The surface covered by this binder was mostly helical: one stretch near the start of the target chain, another near its end, and a little adjoining loop. The target was a bacterial nucleoside 2-deoxyribosyltransferase, and the binder was an antibody Fv. All structures and outcomes here were computed by a structure prediction model, not measured, and real binding may differ.

Target sequence: MKRIYISGPMTGLPGLNYGAFHLTAHQLRALGYEVVNPAEKQSESEDLSWEEYLREDLQQMLTCDTIALLPGWQASKGAHLELHVAHRVGMQIVDVEQLHRQEIAQEVDHAQT

Starting design: VH: QVQLQESGPGLVKPSETLSLTCTVSGFSLKNSLIHWVRQAPGKGLEWLGVILDTGIAAYNTPFTSRLTISVDTSKNQFSLKLSSVTAADTAVYYCARFYKLSIDHWGQGTLVTVSS VL: EIVLTQSPDFQSVTPKEKVTITCRASQSVSVLFHWYQQKPDQSPKLLIKHIKILDSGIPSRFSGSGSGTDFTLTINSLEAEDAATYYCQQLGTDTVTFGQGTKLEIK

Predicted starting complex, target first:
């Protein structure tokens, strides 16, 4: 619940999936969460294999207590693997909308006190 | 106490670059994003983009080739540059604060007219 | 891109009447769905956030409802000061869109 890894598809479509990672990371950081965003490190090397990217991503993910799933994650083989590992190691599993609903609910309770 | 104030030249010639500044106060940049939105005379609201205090920005798709949004956190200033303007870029330009999952404060807006 | 379509575009209304404005999304949108009020020559003002939560200082005659693709703004017992243009807005993961606006005028 404190440190969140963002998981979802990273496609080559212009701006669509990198933008989703970056905006979601900023929104969650603005709410006070620590966020690990794998899209922030994707420009370090041009020749990493899929397996090398996956190893790096899994290492970052395992520092988190929560995995947050972007819309469209079901089409991503990497996200399926990350979700499976997260489940097996006991991380919390949420979708991004669920986190937004939880924050909205807390804000309502705080305003009523 | 939250304040956003847009400023800029008001008049820009076609093909030139429109440059605007948004000066903010009364809130922490670390918990907020700044959005830019414009409104052509008599028309609706059009989202241009958003920027984080780290300088990471995202842009509405039609503007990705012409629009640059930046920040100088030491001055509490956000900047917008729109290149190669035409009459279609005539609008009131707003900066607005995103905080706790909504855009909750807007600047007063500044009219930019693109005319020769 | 998610397109938000408001209805009606314009409505001339009598004080004390109930007014309903709808906003339909081209695909399902999140709880990050908001309504803004813009009076003539003024900046937009946040009215209702997260579908149904009134922003601070907004009178209780305003309410919001909906989910998925269909959303409604309701003004119970309209007042003259409510003459304005109303916009719905969604914030997606990488896009922000507004409805085209609904202008309310008082008879």
């Amino acid at each position: 619940m404190k440190r969140i890894y963002i998981s979802g598809p990273m496609t080559g479509l212009p701006g669509l999936n990198y933008g989703a990672f970056h905006l979601t990371a900023h929104q969650l950081r603005a709410l006070g969460y620590e966020v690990v965003n794998p899209a922030e490190k994707q420009s370090e090397s041009e020749d990493l294999s899929w397996e090398e990217y996956l190893r790096e991503d899994l290492q970052q993910m395992l520092t988190c207590d929560t995995i947050a799933l972007l819309p469209g994650w079901q089409a991503s083989k990497g996200a399926h693997l990350e979700l499976h590992v997260a489940h097996r190691v006991g991380m919390q599993i949420v979708d991004v909308e669920q986190l937004h609903r939880q924050e909205i609910a807390q804000e309502v309770d705080h305003a009523q006190t | 106490q939250v304040q956003l104030q847009e400023s800029g030249p008001g008049l820009v010639k076609p093909s030139e670059t429109l440059s605007l500044t948004c000066t903010v106060s009364g809130f922490s940049l670390k918990n907020s994003l700044i959005h830019w939105v414009r409104q052509a005379p008599g028309k609706g609201l059009e989202w241009l983009g958003v920027i984080l205090d780290t300088g990471i920005a995202a842009y509405n798709t039609p503007f990705t080739s012409r629009l640059t949004i930046s920040v100088d956190t030491s001055k509490n200033q956000f900047s917008l540059k729109l290149s190669s303007v035409t009459a279609a870029d005539t609008a009131v330009y707003y900066c607005a604060r995103f905080y706790k999952l909504s855009i909750d404060h807007w600047g007063q807006g500044t009219l930019v007219t693109v005319s020769s | 891109e998610i397109v938000l379509t408001q209805s009606p575009d314009f409505q001339s209304v009598t004080p004390k009447e109930k007014v309903t404005i709808t906003c339909r999304a081209s695909q399902s949108v999140s709880v990050l769905f908001h309504w803004y009020q813009q009076k003539p020559d003024q900046s937009p003002k946040l009215l209702i956030k997260h579908i149904k939560i009134l922003d601070s200082g907004i009178p209780s005659r305003f309410s919001g409802s909906g989910s998925g693709t269909d959303f409604t703004l309701t003004i119970n017992s309209l007042e003259a000061e409510d003459a304005a243009t109303y916009y719905c807005q969604q914030l997606g993961t990488d896009t922000v869109t507004f409805g085209q606006g609904t202008k309310l005028e008082i008879k």

Numbering is sequential along each chain, and binder residues are marked VH or VL. At the start, VH lay against target H22, H26 and Q27 and reached across to H100 and E103, while VL covered much of the later helix along with target A20 and P71. Each mutant was compared with the template, meaning the best design up to that point.

The predicted outcome of VH F98V was a loss of binding. In the template, this CDR-H3 phenylalanine rested against target Q27, whereas the mutant could not be placed on the target with confidence. Valine is short and branches close to the backbone, so it may have filled the space poorly.

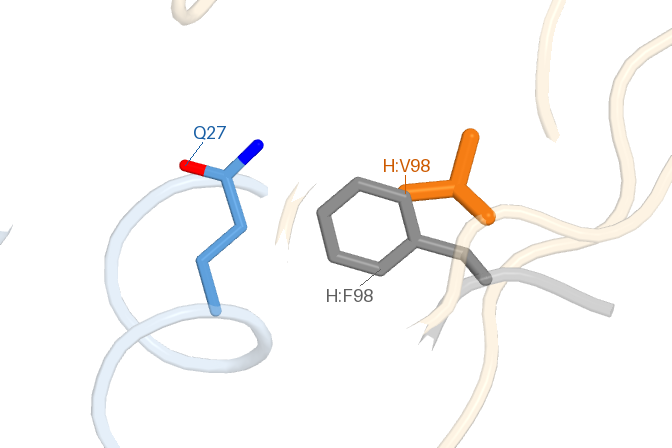
VH F98V beside target Q27, with the old side chain in gray, the new one in orange and target residues in blue. Dashes in these pictures mark polar contacts in a single prediction; the text follows the consensus of the predictions, so the two can differ.

According to the structural model, VH L101F greatly decreased binding. The CDR-H3 leucine had touched target L31, H100 and E103, linking both parts of the site. No reliable pose emerged with phenylalanine, suggesting that a larger, rigid ring did not fit there, hydrophobic though it was.

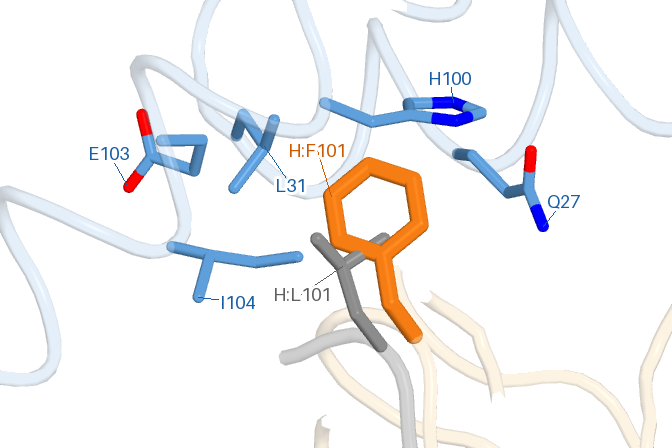
VH L101F with target Q27, L31, H100, E103 and I104.

The VH D53Y mutant looked like a better binder than the template in the model. The CDR-H2 aspartate had only grazed target H26, and tyrosine made no consistent contact. The gains lay nearby: VH V50 and VH I56 settled against target H26, and VH I56 added a backbone hydrogen bond to it. The swap may therefore have helped by reseating the loop. It was carried forward.

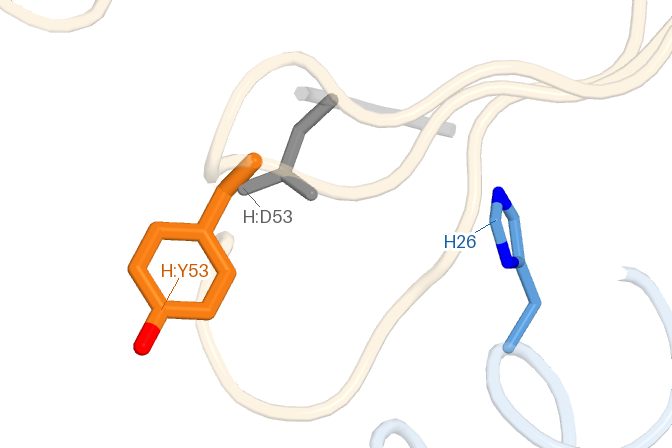
VH D53Y near target H26.

For VH I56Q + A57H + K100N, the computed outcome was a large loss of binding. VH I56 had supplied that hydrogen bond and lain against target H26 and E40, VH A57 had brushed H26, and VH K100 had leaned on target E107. The mutant had no dependable pose. Lost hydrophobic contact, crowding or removal of a positive charge could each have contributed.

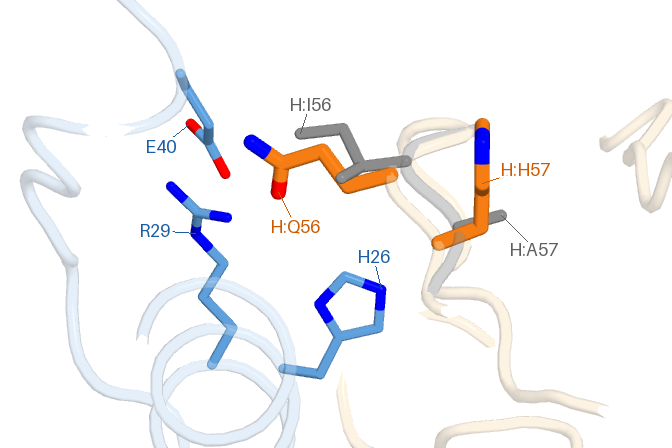
VH I56Q + A57H laid onto the template's pose, with target H26, R29 and E40.

In the model, VH N31W + VH L52Q + VL T95M sharply decreased binding. Tryptophan made fuller contact with target A30 than asparagine had. Glutamine traded leucine's contact with target R29 for packing and a hydrogen bond at H26, which VH V50 no longer touched. Methionine lost threonine's faint contact with target L23. These contacts did not explain so large a loss, and no single swap could be blamed.

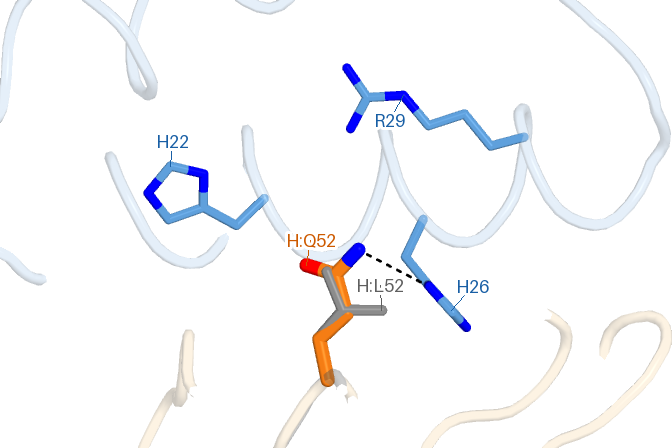
VH L52Q with target H22, H26 and R29, the old binder laid onto the new pose.

The VH A58V mutant was predicted to be a far better binder than the template. Alanine had only skimmed target H22 and H26, whereas valine sat against target G19 and L23. Its extra methyl groups plausibly suited this patch, where glycine leaves room and leucine offers a nonpolar partner.

Neighboring contacts changed too. VH N31 met target A30, VH L33 reached target L23, and VH S32 gained a backbone hydrogen bond to target H26, while VH V50 and VH I56 let go of that histidine. This mutant became the template.

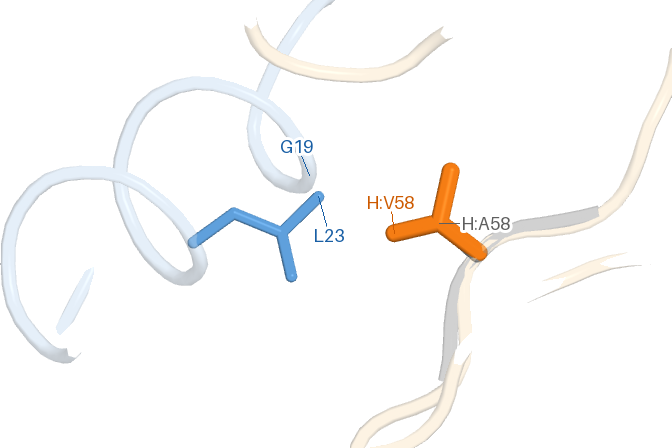
VH A58V with target G19 and L23, the old binder laid onto the new pose.

The expected outcome of VL S30F was a large loss of binding. The CDR-L1 serine had touched target E97, and phenylalanine spread across target P71, V96, E97 and H100. However, VL V31 lost its backbone hydrogen bond to E97 despite gaining packing, and VH L33 and VH L52 came away from target L23. The ring probably won its local contacts at the expense of the overall fit.

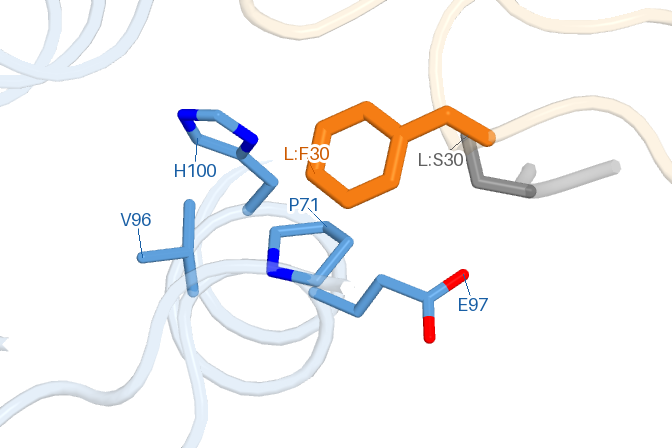
VL S30F with target P71, V96, E97 and H100.

According to the model, VH F98L left binding about the same, so the template was kept. Leucine only grazed target Q27, where phenylalanine had made firmer contact. An aromatic ring thus seemed dispensable, and valine's earlier trouble may have come from its shorter, differently branched shape.

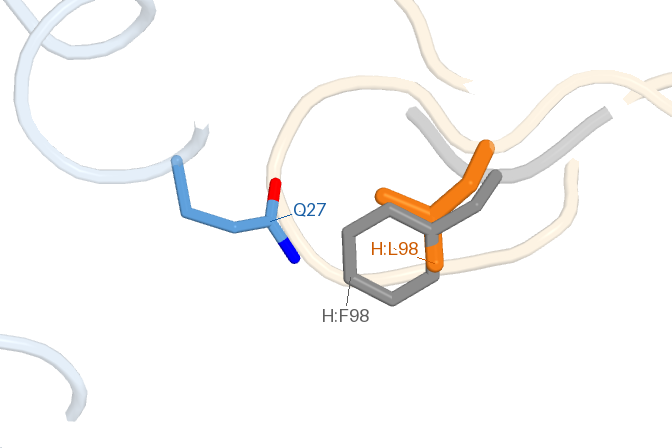
VH F98L beside target Q27.

The VH N31K + VH L33A + VL I53N mutant looked like a better binder in the prediction. Lysine kept asparagine's contact with target A30. Alanine gave up leucine's packing on target L23 and scarcely reached H26. In VL, isoleucine had rested on target V108, while asparagine only brushed I104 and V108. Lighter contact did not explain the gain, though relief of crowding was possible. All three swaps were carried forward, their separate contributions unknown.

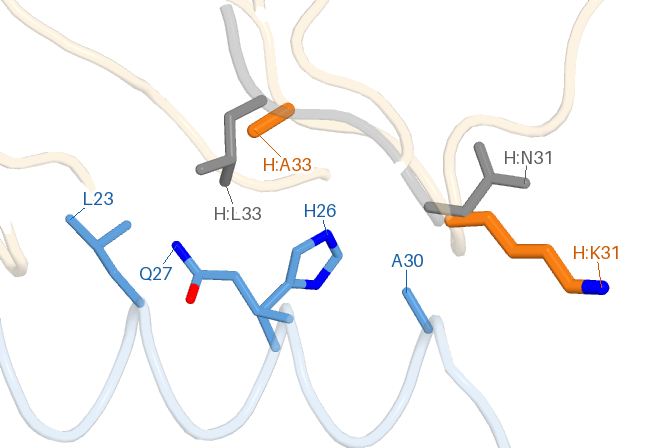
VH N31K + L33A with target L23, H26, Q27 and A30.

The modelled outcome of VH S32N + VH F98Q + VL V31I was no real change in binding. Asparagine preserved the backbone hydrogen bond to target H26, glutamine loosened the contact with target Q27, and isoleucine kept valine's contacts. Meanwhile, VH K100 moved its salt bridge from target E107 to E103 and touched target L31, perhaps an even exchange. The template stood.

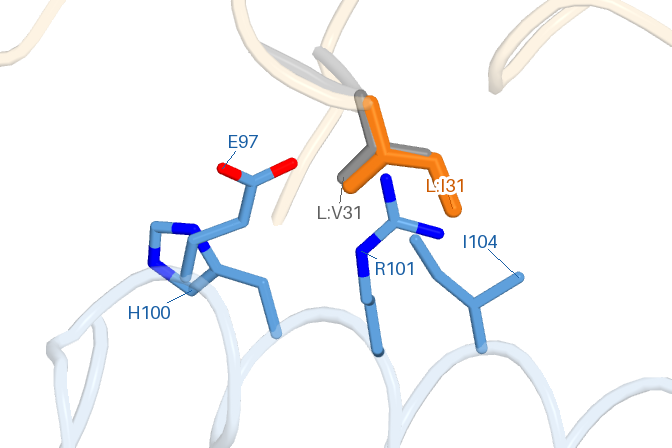
VL V31I with target E97, H100, R101 and I104.

By the model's account, VH S32N + VL D55E + VL T93V left binding essentially unaffected. Asparagine again kept the bond to target H26, and neither acid at VL 55 steadily touched the target. Valine, similar in shape to threonine, covered the same target A20 and P71, so the hydroxyl seemed unnecessary. VH K100 lost its packing and salt bridge with target E107 at no evident net cost. None of these swaps was retained.

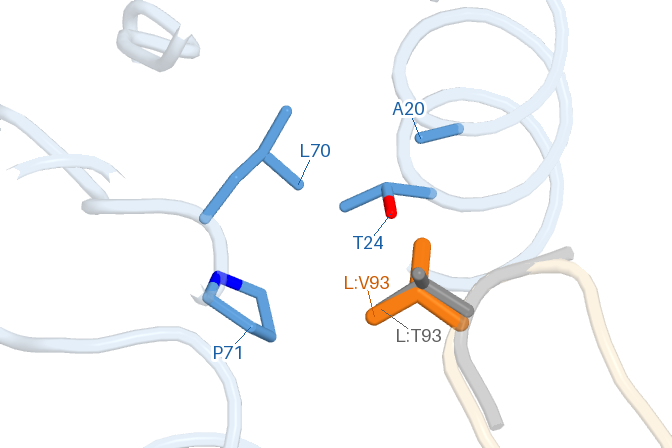
VL T93V with target A20, T24, L70 and P71.

The single mutant VL V31I was predicted to bind neither better nor worse than the template and was set aside. Like valine, isoleucine lay against target R101 and I104 and made a backbone hydrogen bond to target E97. The extra carbon apparently fitted but brought no net benefit, and VL L32 lost touch with target H100.

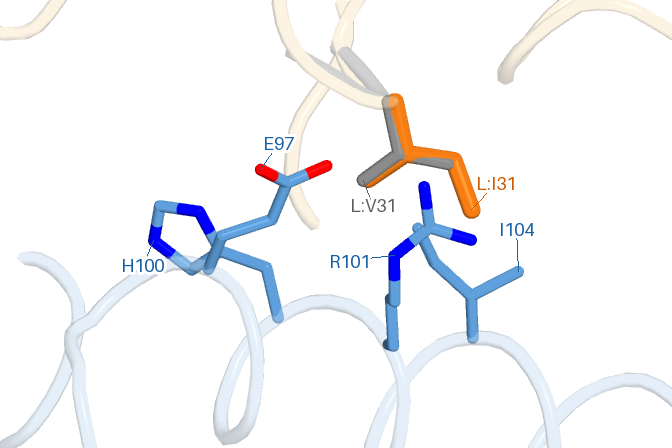
VL V31I among target E97, H100, R101 and I104.

The predicted outcome of VL V31Q + L32Y + N53S was a large loss of binding. VL V31 and VL L32 had together engaged target E97, H100, R101 and I104, while VL N53 was peripheral. The mutant could not be positioned reliably. Larger, more polar side chains may have disrupted the fit of CDR-L1 along the helix, although the swaps were not tested separately.

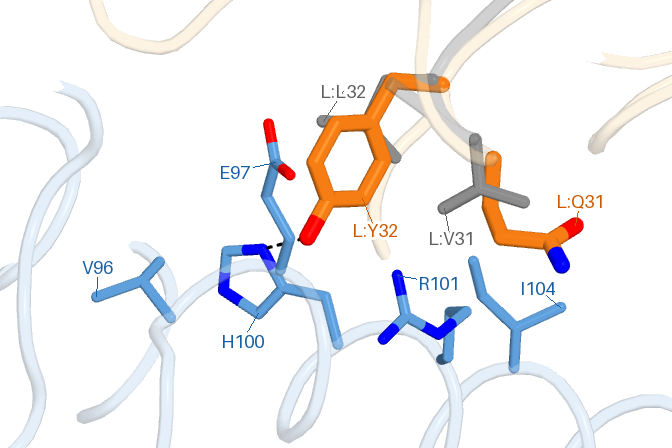
VL V31Q + L32Y with target V96, E97, H100, R101 and I104.

According to the structural model, VH S32R greatly decreased binding. Serine's backbone hydrogen bond to target H26 disappeared, and arginine merely brushed target A30. The binder shifted: VH K31 slid from target A30 to G32, and VH V50 and VH L52 left target L23. New contacts with target H22 and H26 did not compensate. Arginine was probably too bulky for a position that had accepted asparagine.

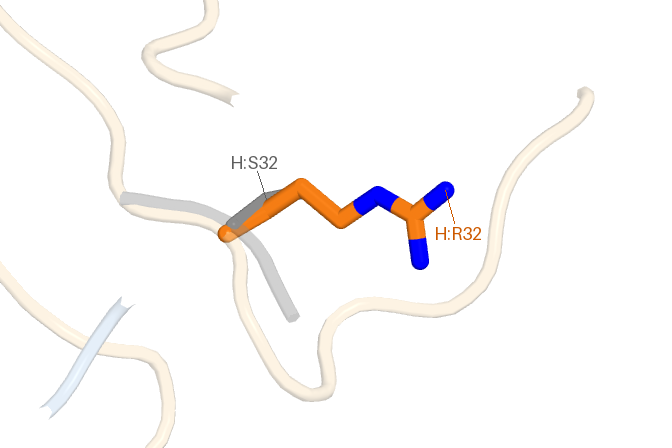
VH S32R, with the old binder laid onto the new pose.

The VH S32H + VH L52R + VL N53E mutant looked like a far worse binder in the model. VH S32 had bonded to target H26, VH L52 had covered target L23 and H26, and VL N53 had lightly touched target I104 and V108. With no trustworthy pose, the cause remained open, but bulk at VH 32 and a charge against a nonpolar patch were both plausible.

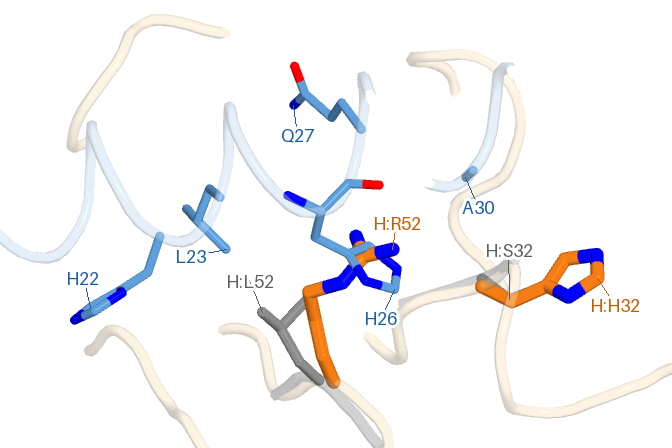
VH S32H + L52R laid onto the template's pose, with target H22, L23, H26, Q27 and A30.

The computed outcome of VH A33G + VL V31I + VL N53I was a loss of binding. Contacts at VH 33 and VL 53 stayed faint. VL I31 still met target R101 and I104 but lacked the backbone hydrogen bond to E97. VH S32 lost its bond to target H26, and VH K31 and VH V50 left target A30 and L23, respectively. Since VL V31I alone had been neutral, the other swaps or the combination were likelier causes. Glycine, for instance, may have loosened CDR-H1.

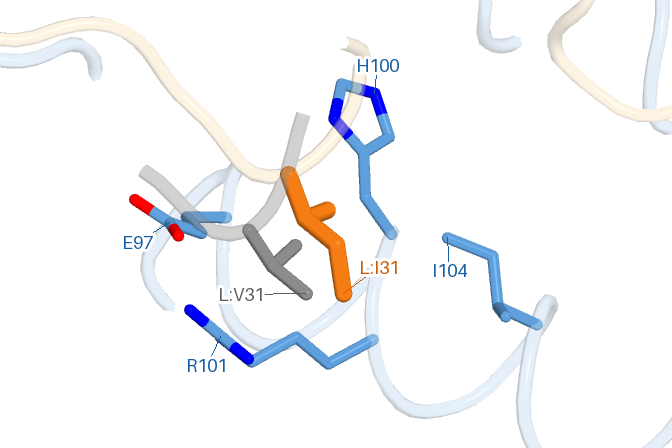
VL V31I facing target E97, H100, R101 and I104.

The best design overall carried VH N31K + L33A + D53Y + A58V together with VL I53N. It had a confidently modelled interface, in which VH Y53 now touched target H26, and was predicted to bind far better than the start.

Final design: VH: QVQLQESGPGLVKPSETLSLTCTVSGFSLKKSAIHWVRQAPGKGLEWLGVILYTGIAVYNTPFTSRLTISVDTSKNQFSLKLSSVTAADTAVYYCARFYKLSIDHWGQGTLVTVSS VL: EIVLTQSPDFQSVTPKEKVTITCRASQSVSVLFHWYQQKPDQSPKLLIKHIKNLDSGIPSRFSGSGSGTDFTLTINSLEAEDAATYYCQQLGTDTVTFGQGTKLEIK

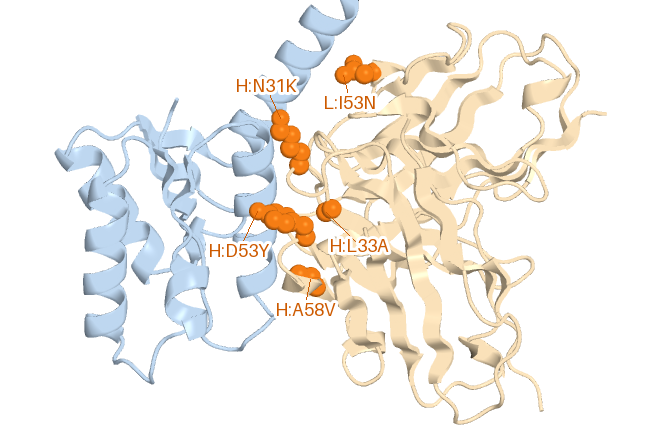
The final complex, with the target pale blue, the binder pale orange and side chains that differ from the start as orange spheres.

For this target, the predictions favored moderately sized nonpolar side chains along both helices. On the earlier helix, that meant valine at VH 58 against target G19 and L23, supported by VH V50 and VH L52, with tyrosine preferred to aspartate at VH 53. On the later helix, it meant leucine at VH 101 and VL 32 against target H100, and valine or isoleucine at VL 31 against target R101 and I104.

The predictions also favored keeping the backbone hydrogen bonds from VH 32 to target H26 and from VL 31 to target E97, with serine or asparagine at VH 32 and a small residue such as serine at VL 30. VH 98 tolerated leucine, and the salt bridge from VH K100 to target E107 appeared optional. The clearest things to avoid were valine at VH 98, arginine at VH 32, and phenylalanine at VH 101 or VL 30.